Scientist: The target is a phage protein from Bacillota, or possibly one domain of it, and the binder is a nanobody.

Target: MTTQKPTISGQTQSGFKYVLKKKDLNNFELFEALSELQDNPLLLPKVVLLLLGCEQKKMLYDHVREKDGTVPIEKIEKEITDIFKQVKEIKN

Starting nanobody: EVQLQASGGGLVQAGGSLRLSCAASRSINIFMEFGWYRQAPGKQRELVASIIGYDDRDYPDSVKGRFAISRDNAENTVYLQMNSLKPEDTAVYYCNTDVAGIQDFWGQGTQVTVSS

In silico complex, binder last:
Amino acid sequence: MTTQKPTISGQTQSGFKYVLKKKDLNNFELFEALSELQDNPLLLPKVVLLLLGCEQKKMLYDHVREKDGTVPIEKIEKEITDIFKQVKEIKN
Amino acid sequence: EVQLQASGGGLVQAGGSLRLSCAASRSINIFMEFGWYRQAPGKQRELVASIIGYDDRDYPDSVKGRFAISRDNAENTVYLQMNSLKPEDTAVYYCNTDVAGIQDFWGQGTQVTVSS
């Protein structure tokens, strides 16, 4: 019988390489933050932290950071939606 | 928990159009992937449209160019515009959302029947 891996890894369309812990995907606080995002967009950094952890959050920010130092919100959003789409595809 | 209510099905002549609606019980956002699926008698359920993010949409070849998915976050509703309908599009249509890639929520189906 094959044991399930504790992590899911992949690469977004922009080339960001990520590793997710399966326990973090089964975290109700992540689901709660996602469900509240429409009403409180300030929860987006919390979603990133809950999904990726502190180290990968930093790596994601640096990956999308522009030359002027800004981290564009829409690029963070695109990376996160890419990850969720890939997680669903792996689960299927 | 997200409850989904699909509507807009009915009987239409071949070549006609229908617009399906999927109303969500909670606020929706770009991080939720929405999909329309269909199931004809004796066949497996198949995806016919999906949307995530601002404009990431996918369609199988069988409906590409004829079906269009859209999302209106202010109305908490996802739509499926179906044009140039064919008898082989006859099926029960379901909407679904997936949160974080792992949490599925499904709506009740709505019947679409396309007569020749």
């Amino acid at each position: 019988m094959t044991t399930q891996k504790p992590t899911i890894s992949g690469q977004t369309q922009s080339g960001f390489k990520y590793v997710l812990k399966k326990k973090d995907l089964n975290n109700f606080e992540l689901f709660e933050a996602l469900s509240e995002l429409q009403d409180n967009p300030l929860l987006l950094p919390k979603v990133v932290l809950l999904l990726l952890g502190c180290e990968q959050k930093k790596m994601l920010y640096d990956h999308v950071r522009e030359k002027d130092g800004t981290v564009p919100i829409e690029k963070i959003e695109k990376e996160i939606t890419d990850i969720f789409k890939q997680v669903k595809e792996i689960k299927n | 928990e997200v409850q989904l209510q699909a509507s807009g099905g009915g009987l239409v002549q071949a070549g006609g159009s229908l617009r399906l609606s999927c109303a969500a019980s909670r606020s929706i956002n770009i991080f939720m992937e929405f999909g329309w699926y269909r199931q004809a008698p004796g066949k497996q359920r198949e995806l016919v449209a999906s949307i995530i993010g601002y404009d990431d949409r996918d369609y199988p070849d069988s409906v590409k160019g004829r079906f269009a998915i859209s999302r209106d976050n202010a109305e908490n509703t996802v739509y499926l515009q179906m044009n140039s309908l064919k008898p082989e599009d006859t099926a029960v249509y379901y909407c679904n959302t997936d949160v974080a890639g792992i949490q599925d929520f499904w709506g009740q189906g709505t019947q679409v029947t396309v007569s020749s």

What is the site like?

Colleague: It is mostly helical, with hydrophobic side chains among charged ones. Every structure and outcome here reflects how a prediction model sees the interface, not a laboratory measurement. Numbering runs sequentially along each chain, without an antibody scheme, and each mutant is compared with the template, the best design so far.

Scientist: In CDR3, Val99 rests against target Phe31 and Leu34. What does V99S do?

Colleague: It gives a far poorer predicted binder, with no reliable placement on the target. Small, polar serine probably cannot cover that hydrophobic patch.

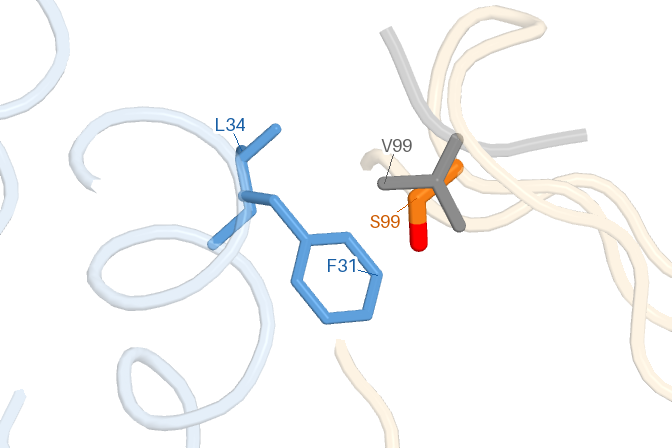
V99S beside target Phe31 and Leu34, with the old side chain gray, the new one orange and target residues blue. Dashes in these pictures mark polar contacts in a single prediction; a bond that most other predictions lack is treated as absent in the text.

Scientist: The binder's own Phe31, in CDR1, contacts target Leu34, Leu37, Leu44, Glu77, Ile80, Thr81 and Phe84. What about F31L?

Colleague: That mutant is a much poorer predicted binder and cannot be placed confidently. Leucine is hydrophobic too, so this pocket seems to need the ring's size and shape.

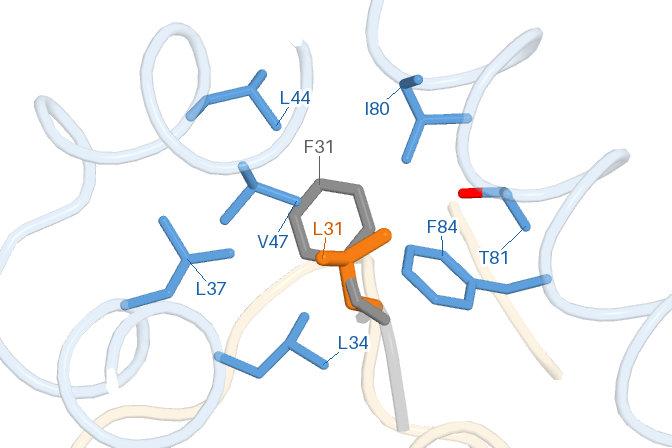
F31L among target Leu34, Leu37, Leu44, Ile80 and Phe84.

Scientist: And F31S, in the same pocket?

Colleague: Again a far poorer predicted binder, with an uncertain position. Serine would presumably leave the pocket largely empty.

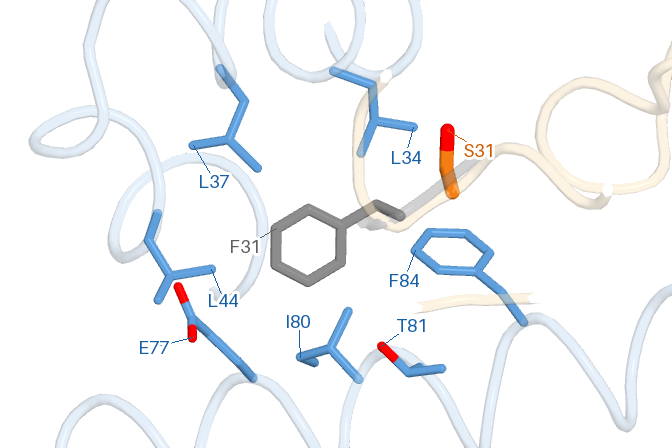
F31S among target Leu34, Leu37, Leu44, Ile80 and Phe84.

Scientist: Arg26 in CDR1 only grazes target Ser35. How does R26K fare?

Colleague: It is a poorer predicted binder. Lysine finds no stable partner, and CDR3 loses contacts with target Phe31 and Lys91. The charge is preserved, and so faint an original contact hardly explains the result.

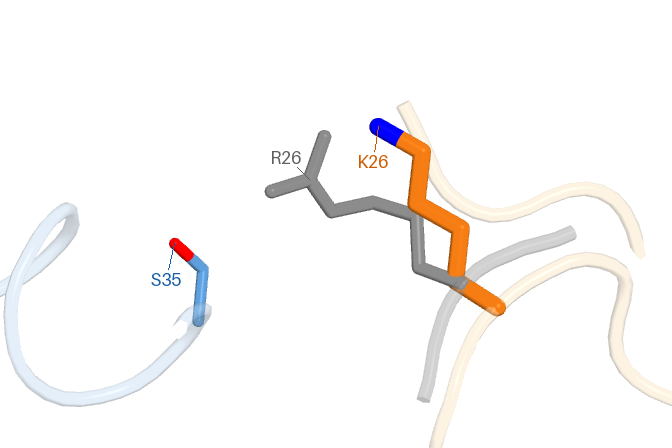
R26K near target Ser35.

Scientist: Ile102 in CDR3 leans on target Leu25, and its backbone hydrogen-bonds to target Lys91. What happens with I102E?

Colleague: The result is a much poorer predicted binder, without a dependable binding position. A charge against leucine is probably costly, even with a lysine nearby.

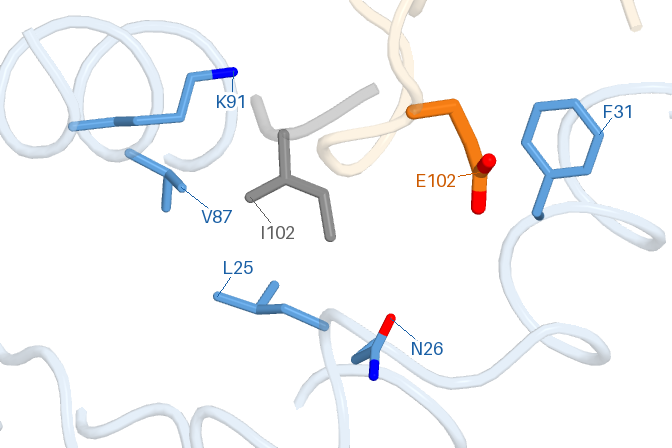
I102E laid onto the template's pose, near target Leu25, Val87 and Lys91.

Scientist: Next door, Gln103 brushes target Phe31 and Lys91. What about Q103Y?

Colleague: This is a better predicted binder and becomes the template. Tyrosine lies against target Phe31 and hydrogen-bonds to the backbone of target Leu25 and Asn27. A ring with a polar tip seems well suited to a hydrophobic surface bordering a loop.

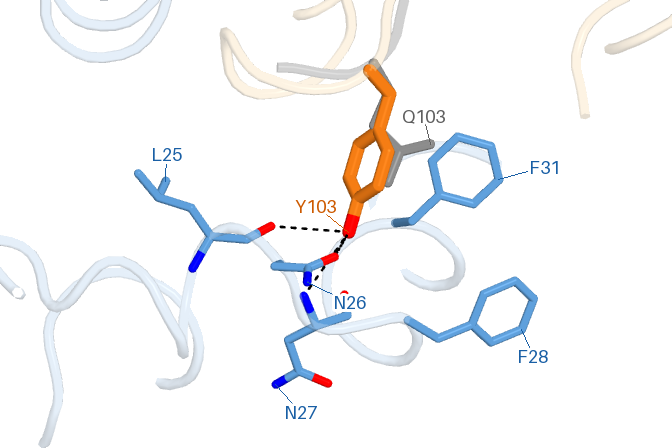
Q103Y beside target Leu25, Asn27 and Phe31.

Scientist: Met32 in CDR1 has no lasting contact with the target. What does M32Q do?

Colleague: It makes a poorer predicted binder. Glutamine has no lasting contact either, so the interface offers no explanation. Methionine may support the nanobody's own loops.

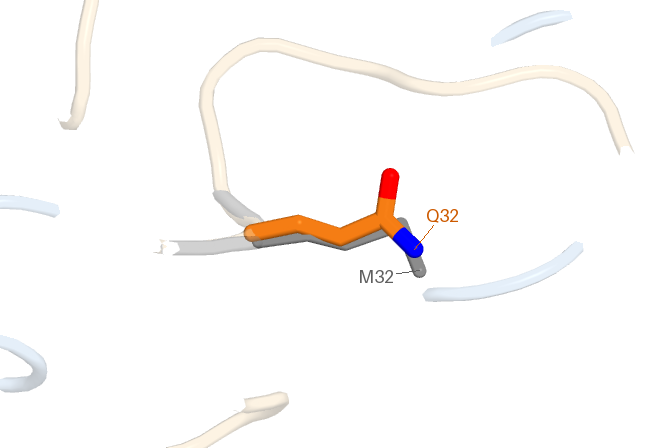
M32Q, with no target residue close enough to be drawn.

Scientist: Ser27 in CDR1 touches target Gln38, and Ala100 in CDR3 touches target Phe84. How about S27K+A100L?

Colleague: Together they yield a poorer predicted binder. Both keep their partners, and binder Tyr54 gains target Glu74, but binder Asp98 and Asp104 lose salt bridges to target Lys91, and Val99 leaves target Phe31. Leucine's bulk may shift CDR3, though either change could be responsible.

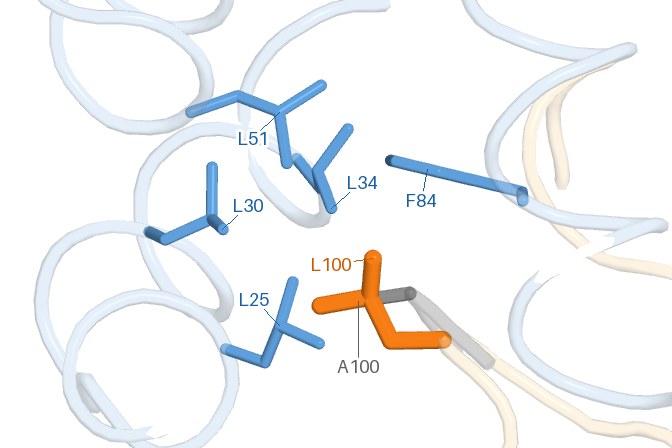
A100L near target Leu25, Leu30, Leu34 and Phe84.

Scientist: Tyr103 holds that target loop and target Phe31, while Asp104 pairs with target Lys91. What comes of Y103G+D104G?

Colleague: A far poorer predicted binder. Neither glycine keeps a stable contact, and binder Val99 and Phe105 also leave target Phe31. The missing side chains and a floppier CDR3 could both contribute.

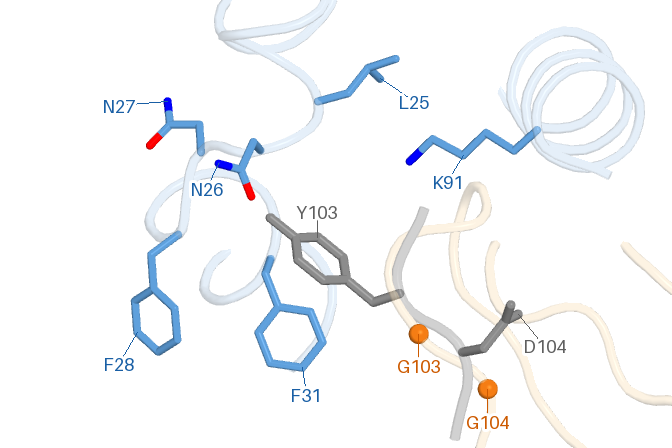
Y103G+D104G near target Leu25, Asn27, Phe31 and Lys91.

Scientist: Take Met32 again, away from the target, and Ala100, against target Phe84. What about M32Q+A100T?

Colleague: The pair is a much poorer predicted binder. Yet threonine keeps target Phe84, adds target Leu30 and hydrogen-bonds to the backbone of target Leu25, while binder Asp98 switches from target Lys91 to Lys88. Gln32 still has no partner and is unfavorable alone, so it is a suspect, but the contacts don't explain so large a drop.

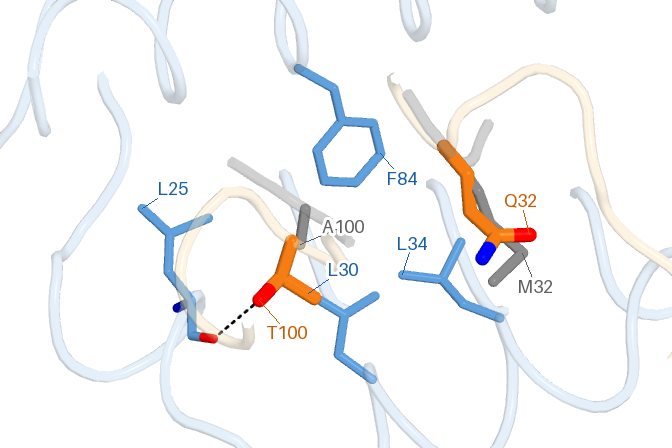
M32Q+A100T, with target Leu25, Leu30, Leu34 and Phe84.

Scientist: Back to Ile102, with its hold on target Leu25 and Lys91. How does I102Y compare?

Colleague: It is about as good a predicted binder, and the template stays. Tyrosine lies against target Leu25, Asn26 and Lys91, but the backbone hydrogen bond and the salt bridges to that lysine disappear. The extra packing may offset those losses. Unlike glutamate, tyrosine still offers a broad nonpolar surface.

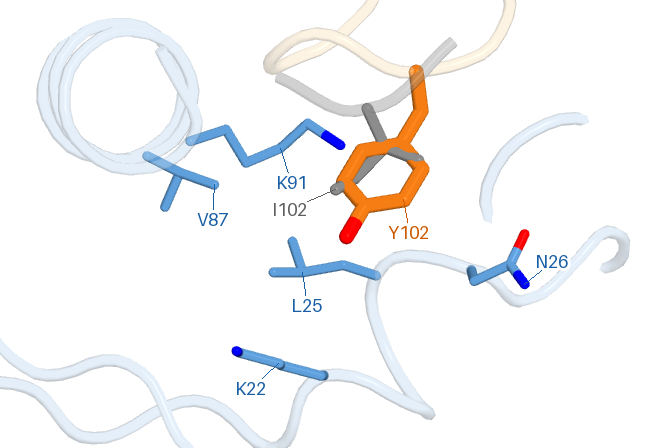
I102Y beside target Leu25, Asn26 and Lys91.

Scientist: Glu33 in CDR1 starts out paired with target Lys88, but in this template it only skims that residue and target Lys85. What does E33F do?

Colleague: We get a better predicted binder, and a new template. The ring settles against target Lys88, which also gains a hydrogen bond from binder Asn96 and a salt bridge from binder Asp104. Lysine's long hydrocarbon stem can probably support a ring while its charged tip pairs elsewhere.

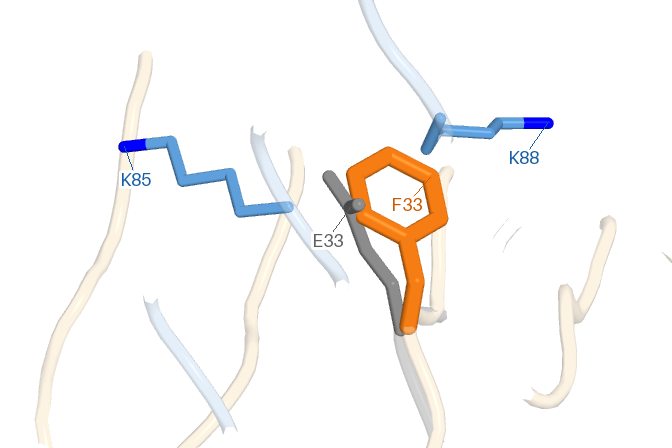
E33F beside target Lys85 and Lys88.

Scientist: Asn29 in CDR1 hydrogen-bonds to the backbone of target Leu34. Tyr54 in CDR2 lies against target Glu77 and hydrogen-bonds to it. And N29M+Y54K?

Colleague: That is a far poorer predicted binder. Methionine merely grazes target Leu34 and Gln38, and lysine makes no lasting contact despite the glutamate's opposite charge. Salt bridges to target Lys78 and Lys91 also go. Losing both hydrogen bonds probably matters, but the two changes can't be separated.

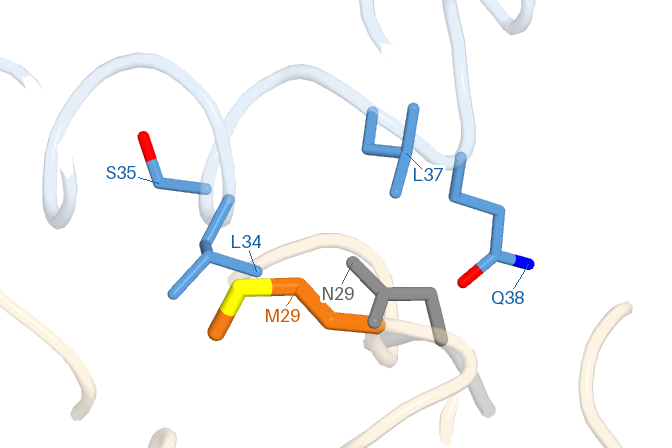
N29M near target Leu34, Ser35, Leu37 and Gln38.

Scientist: Arg26 lightly touches target Phe31 and Ser35, and Ile52 in CDR2 sits on target Thr81 and Lys85. What about R26E+I52Y?

Colleague: This mutant is a much poorer predicted binder. Glutamate has no stable partner, while tyrosine keeps isoleucine's neighbors. Charge reversal or crowding could be the cause, and the contacts don't settle which.

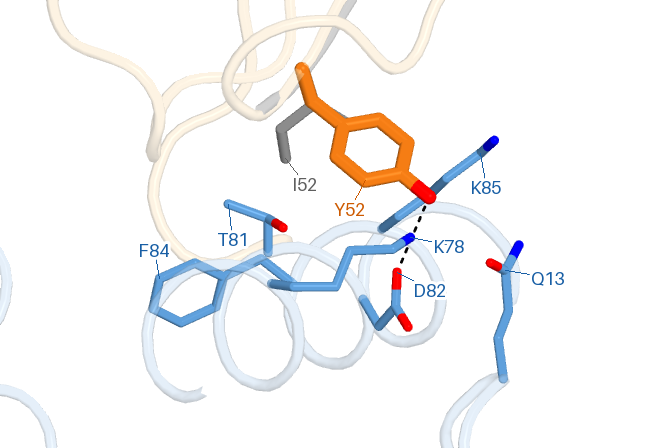
I52Y near target Thr81, Phe84 and Lys85.

Scientist: Ala100 still meets target Phe84, and Ile102 touches target Leu25 and Asn26, with its backbone bonded to target Lys91. What happens with A100T+I102Y?

Colleague: The combination is a better predicted binder and takes over as the template. Thr100 hydrogen-bonds to the backbone of target Leu25 and nestles against target Leu25, Leu30 and Phe84. Tyr102 covers target Leu25 and Asn26, though some polar links to the target's lysines are lost. Threonine's methyl and hydroxyl seem to suit this mixed niche, but neither change appears alone on this template, so the credit belongs to the pair.

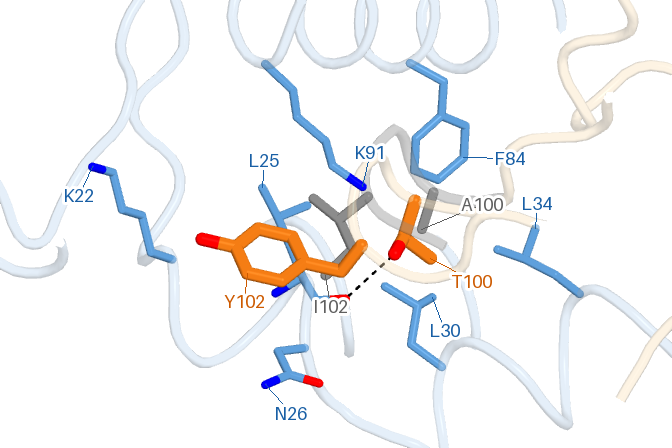
A100T+I102Y near target Leu25, Asn26, Leu30 and Phe84.

Scientist: Arg26 now hydrogen-bonds to target Ser35. How does R26Q fare?

Colleague: It is a comparable predicted binder, so the template keeps arginine. Glutamine only brushes that serine, and binder Ser27 loses target Gln38. With neutral glutamine tolerated here and lysine unfavorable earlier, positive charge seems not to be the deciding feature.

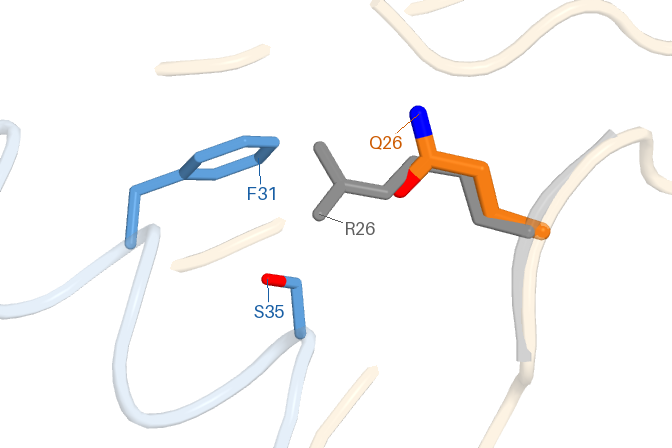
R26Q near target Phe31 and Ser35.

Scientist: Thr100 has its hydrogen bond to target Leu25 and its packing against target Leu25, Leu30 and Phe84. What does T100P do?

Colleague: It produces a far poorer predicted binder. Proline keeps only target Phe84, binder Val99 loses target Leu34, and hydrogen bonds to target Asn26 and Ser35 vanish. Alanine manages without a hydroxyl here, so proline's rigid backbone probably adds to the damage by distorting CDR3.

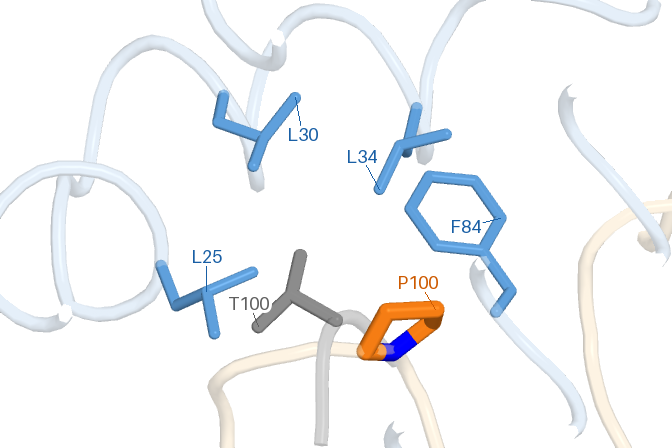
T100P near target Leu25, Leu30, Leu34 and Phe84.

Scientist: Which design is best overall?

Colleague: The one carrying E33F+A100T+I102Y+Q103Y, a far better predicted binder than the starting nanobody, with a confidently modelled interface.

Its sequence is: EVQLQASGGGLVQAGGSLRLSCAASRSINIFMFFGWYRQAPGKQRELVASIIGYDDRDYPDSVKGRFAISRDNAENTVYLQMNSLKPEDTAVYYCNTDVTGYYDFWGQGTQVTVSS

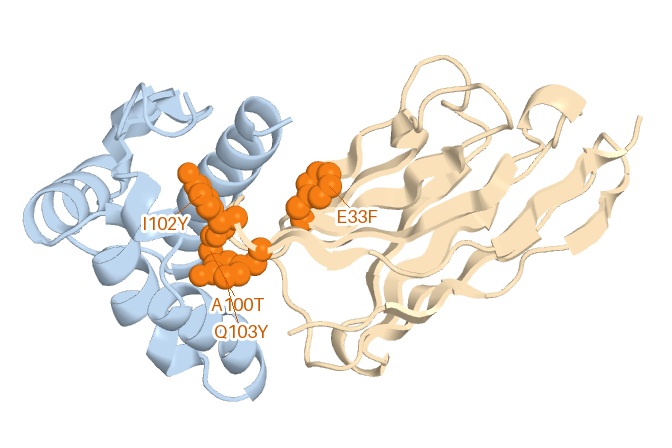
The final complex, with the target pale blue, the binder pale orange and the side chains that differ from the start as orange spheres.

Scientist: So what does this target want from a binder?

Colleague: The predictions favor hydrophobic anchors: phenylalanine at binder position 31, in the pocket lined by target Leu34, Leu37, Leu44, Ile80 and Phe84, and valine at 99, over target Phe31 and Leu34. At the target loop around Asn26, they favor tyrosine at 103 for packing and hydrogen bonds, and threonine at 100 together with tyrosine at 102. Target Lys88 prefers a ring at binder position 33, with Asp98 and Asp104 supplying the opposite charge. The best design also keeps the hydrogen bonds of binder Asn29 and Tyr54, and the salt bridges from binder Asp56 and Asp58 to target Lys85.

The predictions argue against smaller or polar replacements for the anchors, glutamate at 102, proline at 100 and paired glycines at 103 and 104. They also disfavor lysine at 26 and glutamine at 32, so even positions with little or no target contact deserve care.